How can a small helical binder grip a site where greasy side chains lie among charged and polar ones? It must cover the nonpolar surface without stranding groups that would rather face water. The target here is a Thoeris anti-defense Tad2 family protein from an unclassified Blautia, possibly a single domain of it. All structures and binding changes below come from computation, not experiment.

Target: MNIYNAVKQALQEKKVMYRREVAELLGCNIAVVIKPTNSYGCCVIETVRRMEGKWVVEKAGTLWNPTADDLQAEDWTSLE

Starting binder: SSEKEVKEKLAEIAENFDKASAKELDKAIDLIVDMMVKKGKPGKSVKKEMIEALKEVRKEGKFKKKALKVLLKVIN

Structure prediction before any mutation:
């Protein structure tokens, strides 16, 4: 999905979003994801681990500075 | 270093995985993520966080030879 729909779905479902190639390429049951929010002046980067069939936040708080490629991407995927 | 030289260095680390030091594995992680970004794989905006996440997995002893070989296939 594009970034508009990814952010909308993530906010509605209380989920996070990621570029499919970034997260799935790691192959280690760990992912780097984006949490859409209005609370920090920008979206937040989180590191999550897969535990017992669900993703658990391990690290959070780094502010996301998207590239133009991120804004135009259509491989955004919702996680959790 | 050229893309070929980086891939050859990473393949050598993979073949000698059992003898690789923590510093060598962390260097391999840096090179892999850098190569993913250079090859047009998405990740520039989260490059630092990807490196840190993989190094955390390495520190826990969970970054195995199989994981390194999977990542090498991705950058080939």
């Amino acid at each position: 999905m594009n970034i508009y729909n990814a952010v909308k779905q993530a906010l509605q479902e209380k989920k996070v979003m990621y570029r499919r190639e970034v997260a799935e390429l790691l192959g280690c049951n760990i992912a780097v994801v984006i949490k859409p929010t209005n609370s920090y002046g920008c979206c937040v980067i989180e590191t999550v681990r897969r535990m017992e069939g669900k993703w658990v936040v391990e690290k959070a708080g780094t502010l996301w500075n998207p590239t133009a490629d991120d804004l135009q991407a259509e491989d955004w995927t919702s996680l959790e | 270093s050229s893309e070929k030289e980086v891939k050859e260095k990473l393949a050598e680390i993979a073949e000698n995985f059992d003898k690789a030091s923590a510093k060598e594995l962390d260097k391999a992680i840096d090179l892999i993520v850098d190569m993913m970004v250079k090859k047009g794989k998405p990740g520039k905006s989260v490059k630092k966080e990807m490196i840190e996440a993989l190094k955390e997995v390495r520190k826990e002893g969970k970054f195995k030879k199989k994981a390194l070989k999977v990542l090498l296939k991705v950058i080939n």

The binder's helix 3 initially lies across target L26, I30, V32 and I45, with acidic side chains reaching target R49 and K59. Changes always refer to the binder, and each trial is compared with the working design, the best so far.

## Trial 1

Q: What does P42M+E49Y+M50L do?

A: Predicted binding is about unchanged, so the starting binder remains the working design. In helix 3, Y49 adds a hydrogen bond to the target's T62 backbone, and L50 keeps methionine's contact with target V32. Loop residue 42 loses target R19 and V22, so gains and losses may cancel.

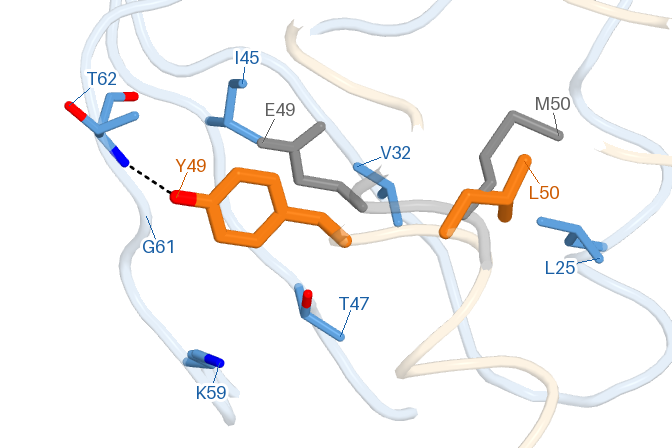
E49Y+M50L near target V32, I45 and T62, with old side chains gray, new ones orange and target residues blue. Dashes in these pictures mark polar contacts in a single prediction; the text counts only contacts that most of the models share.

## Trial 2

Q: How does M36I+S45L+L71Y fare?

A: It is predicted to weaken binding greatly, leaving no reliable placement. Leucine cannot make the side-chain hydrogen bonds that S45 offers target W64 and D70. Both other changes reshape residues beside target L25, so the cause is unclear.

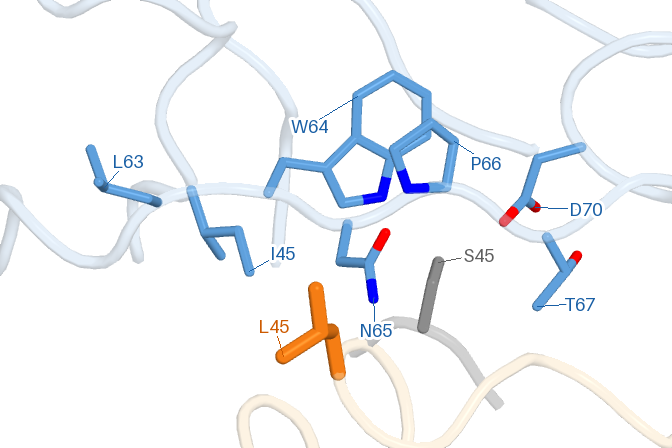
S45L overlaid on the earlier pose, near target W64 and D70.

## Trial 3

Q: What follows from P42T+V57L+L71I?

A: Predicted binding weakens sharply, and the binder's position becomes uncertain. The original residues touch target R19 and V22, I30, and marginally L25, respectively. Those contacts do not explain so large a loss.

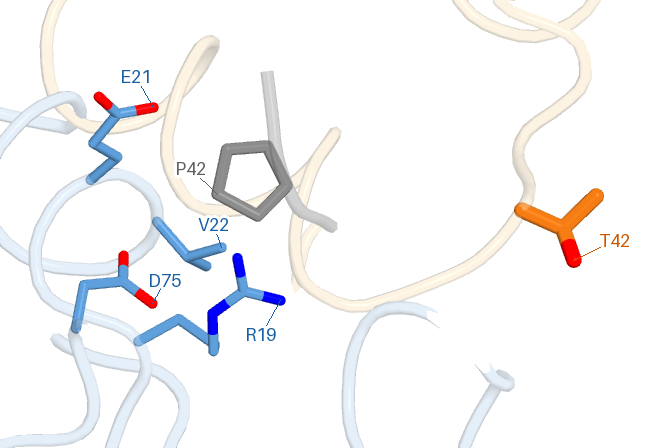
P42T overlaid on the earlier pose, near target R19 and V22.

## Trial 4

Q: What is the effect of E52I+V70K?

A: The pair is predicted to strengthen binding and enters the working design. Position 52 gives up its salt bridge to target K59, which binder E49 takes over. K70, in helix 4, grazes target L25, where valine had no lasting contact. The reason for the gain is not evident.

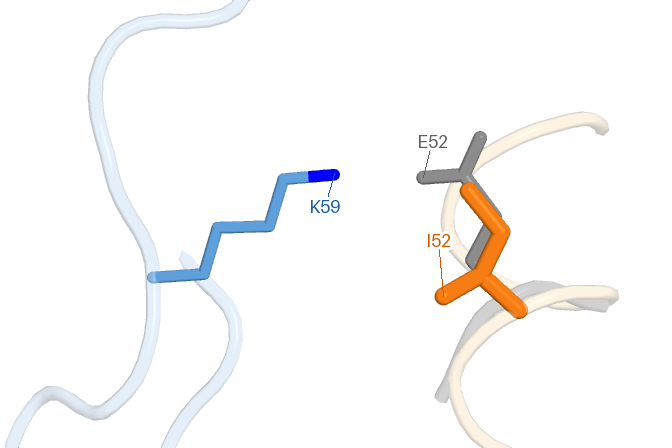
E52I beside target K59.

## Trial 5

Q: What happens with E49A+V57Q+K62E?

A: Predicted binding strengthens, so all three carry forward. The binder shifts: A49 gives up glutamate's salt bridge but touches target V32, and its backbone hydrogen-bonds to target T47. Q57 lies against target L26 and I30. The loop change at 62 removes a positive charge near target R49, plausibly relieving repulsion.

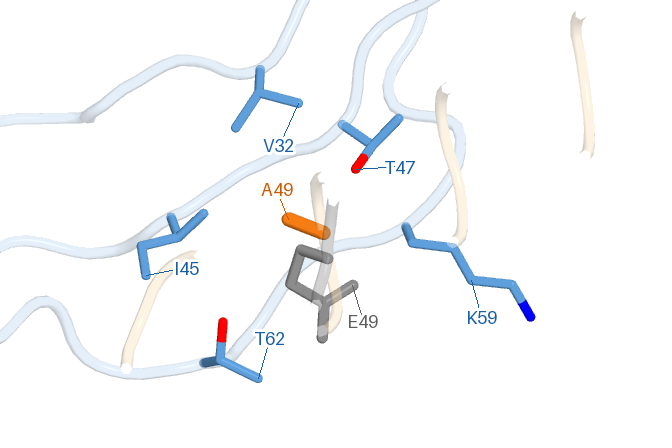
E49A among target V32, I45, T47, K59 and T62.

## Trial 6

Q: What does K48E+E56D do?

A: It is predicted to strengthen binding and is kept. Residue 48 has no stable target contact either way. D56, like the glutamate, touches target I30 and pairs with R49 while sitting near the target's acidic E58. A more negative helix may suit this region, though the contacts reveal no clear gain.

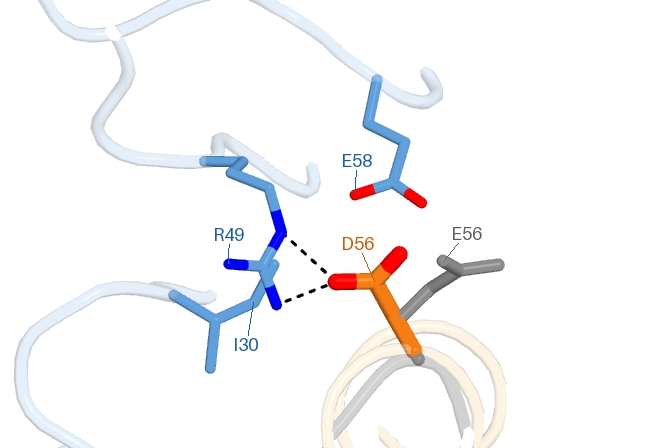
E56D beside target I30, R49 and E58.

## Trial 7

Q: How does A49M+M50T+L54R fare?

A: Predicted binding weakens greatly, with no dependable placement. A49 touches target V32, M50 covers target V22, L25 and L26, and L54 also meets L26. Putting short, polar threonine and charged arginine against that greasy patch is a likely cost.

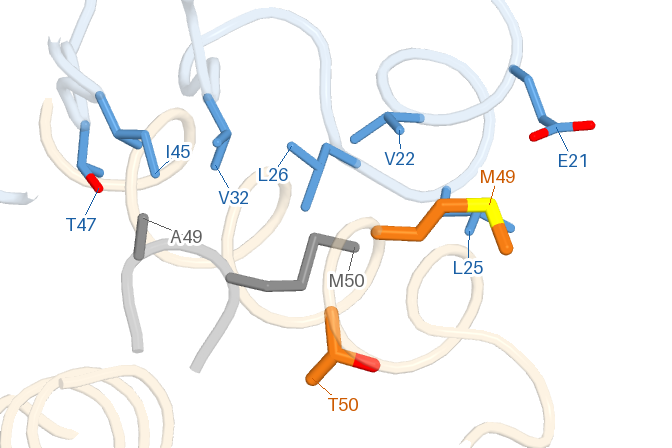
A49M+M50T overlaid on the earlier pose, near target V22, L25, L26 and V32.

## Trial 8

Q: What comes of D30E+P42L?

A: Predicted binding holds about level, and neither change is kept. Residue 30, in helix 2, makes no lasting target contact in either form. L42 only brushes target V22, which proline no longer reaches.

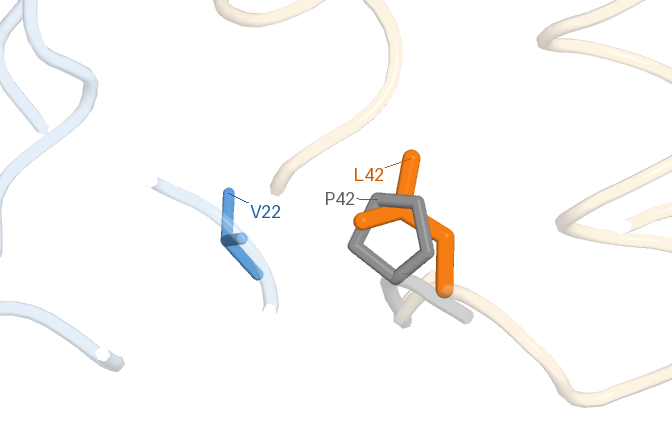
P42L beside target V22.

## Trial 9

Q: What is the effect of A49V+D56A+K70R?

A: A large weakening of binding is predicted, and the complex cannot be modelled reliably. Alanine cannot keep D56's salt bridge to target R49. Valine adds branching near target V32, and arginine might disturb K70's hydrogen bond to the target's E24 backbone. Any could contribute.

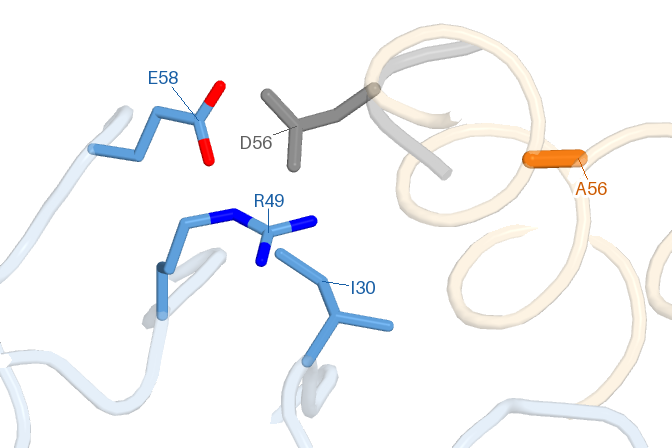
D56A overlaid on the earlier pose, near target I30, R49 and E58.

## Trial 10

Q: What does P42L+A49Y+A67D do?

A: The set is predicted to strengthen binding and becomes the working design. Y49 keeps alanine's contacts, spreads over target I45, E46, K59 and A60, and hydrogen-bonds to the target's G61 backbone. Binder E48 now pairs with target K59.

L42 merely grazes target V22 and D67 has no stable contact, so tyrosine's ring and hydroxyl are the likeliest source. It is not tested alone, however, and its neutral showing in trial 1 suggests that its surroundings matter.

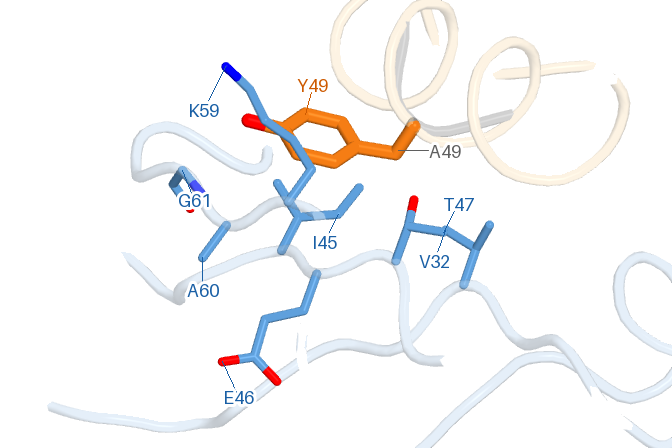
A49Y among target V32, I45, K59, A60 and G61.

## Trial 11

Q: What follows from Y49I+L71I?

A: Predicted binding weakens markedly. I49 still touches target I45 and K59 but loses V32 and the hydrogen bonds, while I71 in helix 4 scarcely reaches target L25. Greasiness alone seems insufficient without the shape to cover these surfaces.

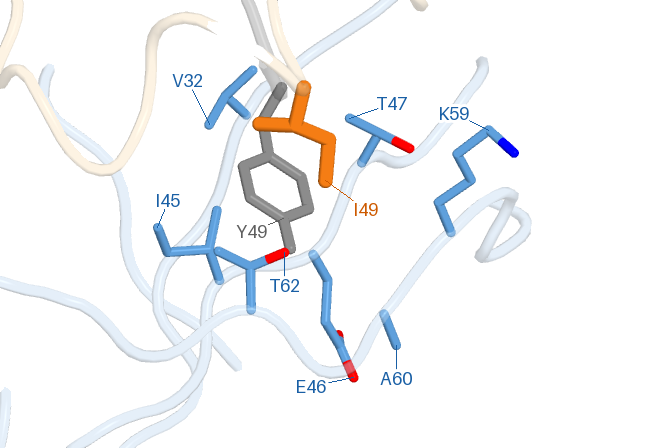
Y49I near target V32, I45, T47 and K59.

## Trial 12

Q: How does Y49E+Q57M+E62V fare?

A: It is predicted to weaken binding greatly, and the binder shifts. E49 pairs with target K59, but binder E48 loses that partner and tyrosine's broad coverage goes. M57 loses target L26, and V62 cannot keep glutamate's salt bridge to target R49.

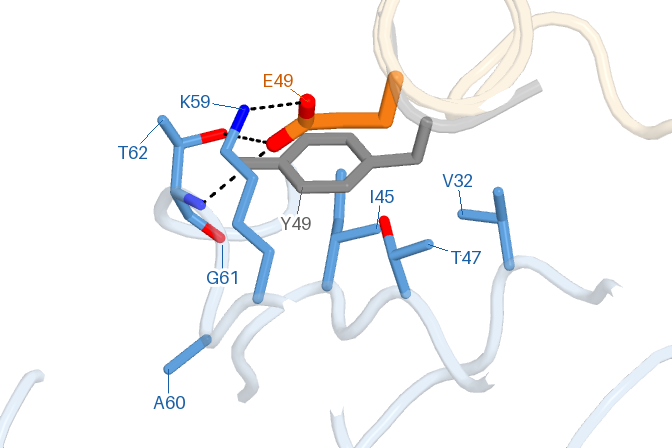
Y49E near target V32, I45, K59 and T62.

## Trial 13

Q: What happens with Y49T+E60D?

A: Predicted binding weakens steeply. T49 retains only target V32 and I45, its hydroxyl presumably too close to the helix to replace tyrosine's. D60 gains a salt bridge to target R49, apparently too little compensation.

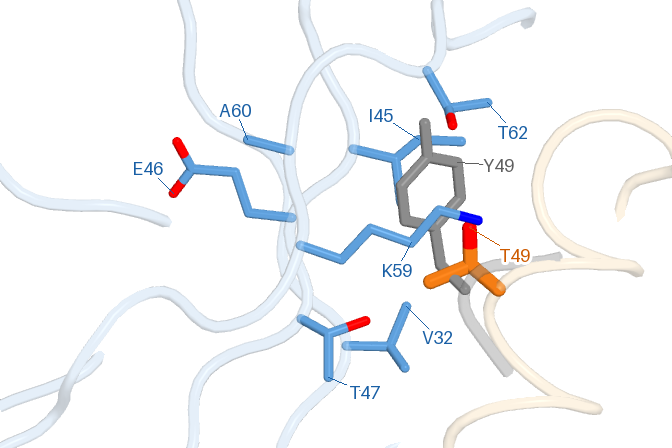
Y49T near target V32, I45 and K59.

## Trial 14

Q: What does G40A+E62I do?

A: These loop changes are predicted to weaken binding severely, leaving the placement uncertain. I62 cannot form the salt bridge to target R49. G40 only skims target D69, but alanine may restrict a backbone shape that glycine allows.

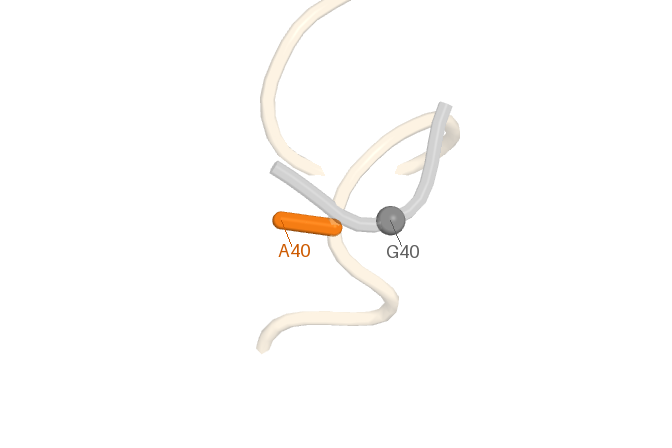
G40A overlaid on the earlier pose, with no target residue close enough to draw.

## Trial 15

Q: What is the effect of Y49W+I52T?

A: Much weaker binding is predicted. W49 covers target V32, I45, K59 and T62 but lacks the hydrogen bonds to T47 and G61. T52 loses target T47 and hardly meets K59. A larger ring may not replace tyrosine's fit, though either change could be responsible.

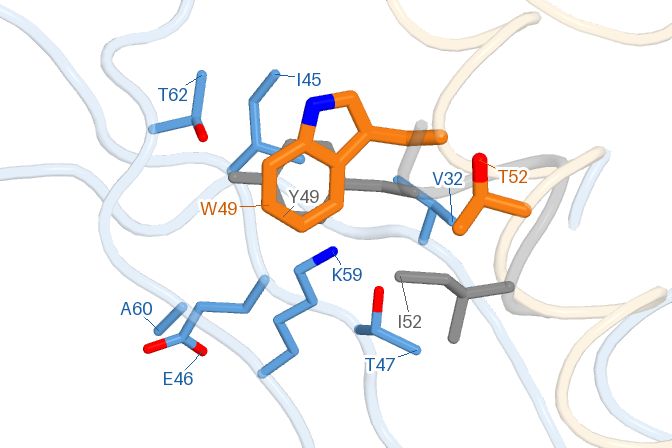
Y49W+I52T near target V32, I45, T47 and K59.

## Trial 16

Q: What comes of L42P+S45N?

A: Predicted binding weakens greatly. P42 loses a faint contact with target V22. N45 still touches target W64 and N65, but hydrogen-bonds to the backbone of L63 instead of N65. Since earlier working designs tolerate proline, suspicion falls on replacing the small serine.

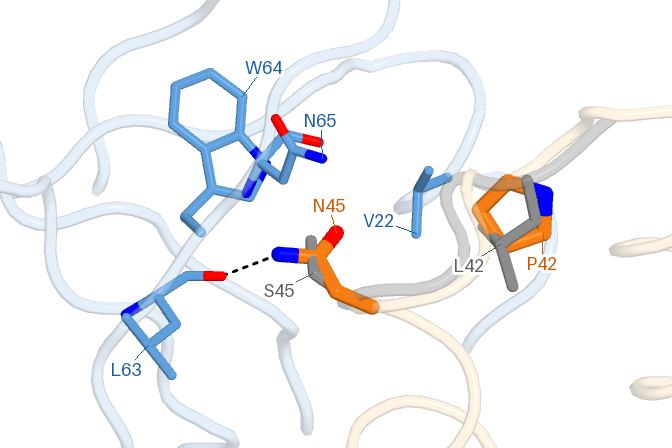
S45N+L42P near target V22, L63, W64 and N65.

## Trial 17

Q: How does I52M+D56A+K70S fare?

A: It is predicted to weaken binding. M52 trades target T47 for E58, A56 loses the salt bridge to target R49, and S70 loses the hydrogen bond to the target's E24 backbone. New backbone hydrogen bonds from Y49 to target A60 and T62 apparently do not offset these losses.

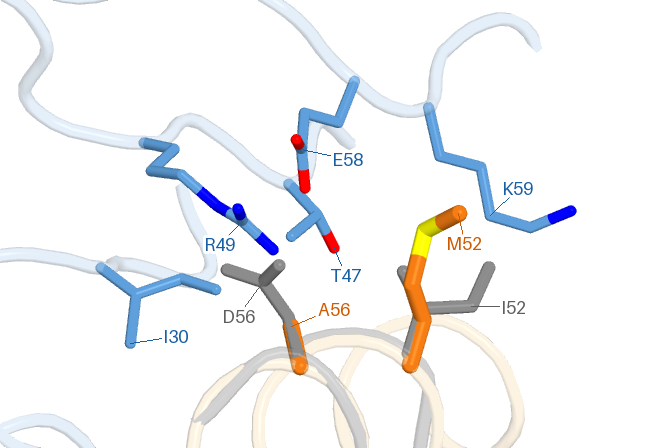
I52M+D56A near target I30, T47, R49, E58 and K59.

## What this target favors

The best design is that of trial 10, which also carries the changes from trials 4, 5 and 6. It is predicted to bind far more strongly than the starting binder.

Final binder: SSEKEVKEKLAEIAENFDKASAKELDKAIDLIVDMMVKKGKLGKSVKEYMIIALKDQRKEGEFKKKDLKKLLKVIN

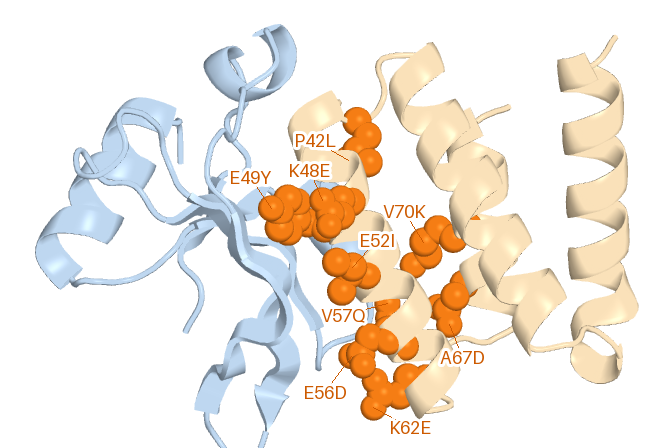
The final complex, with the target pale blue, the binder pale orange and side chains that differ from the start as orange spheres.

The predictions favor an interface carried by helix 3, with tyrosine at binder position 49 covering the target's strands and hydrogen-bonding to their backbone. Nonpolar binder residues M50, A53, L54, L71 and V74 cover the target's V22, L25 and L26 patch, joined by Q57 against L26 and I30. Binder I52 lies against target T47 and K59.

Around this core, they favor acids at binder 56 and 62 for target R49 and at 48 for target K59. A small serine at 45 suits the target's W64 and N65 loop, and lysine at 70 reaches the target's E24 backbone.

Because changes come in groups, individual preferences remain inferences. The predictions argue against replacing Y49, enlarging S45, removing the acids facing target R49, or putting polar or charged side chains at binder 50 and 54.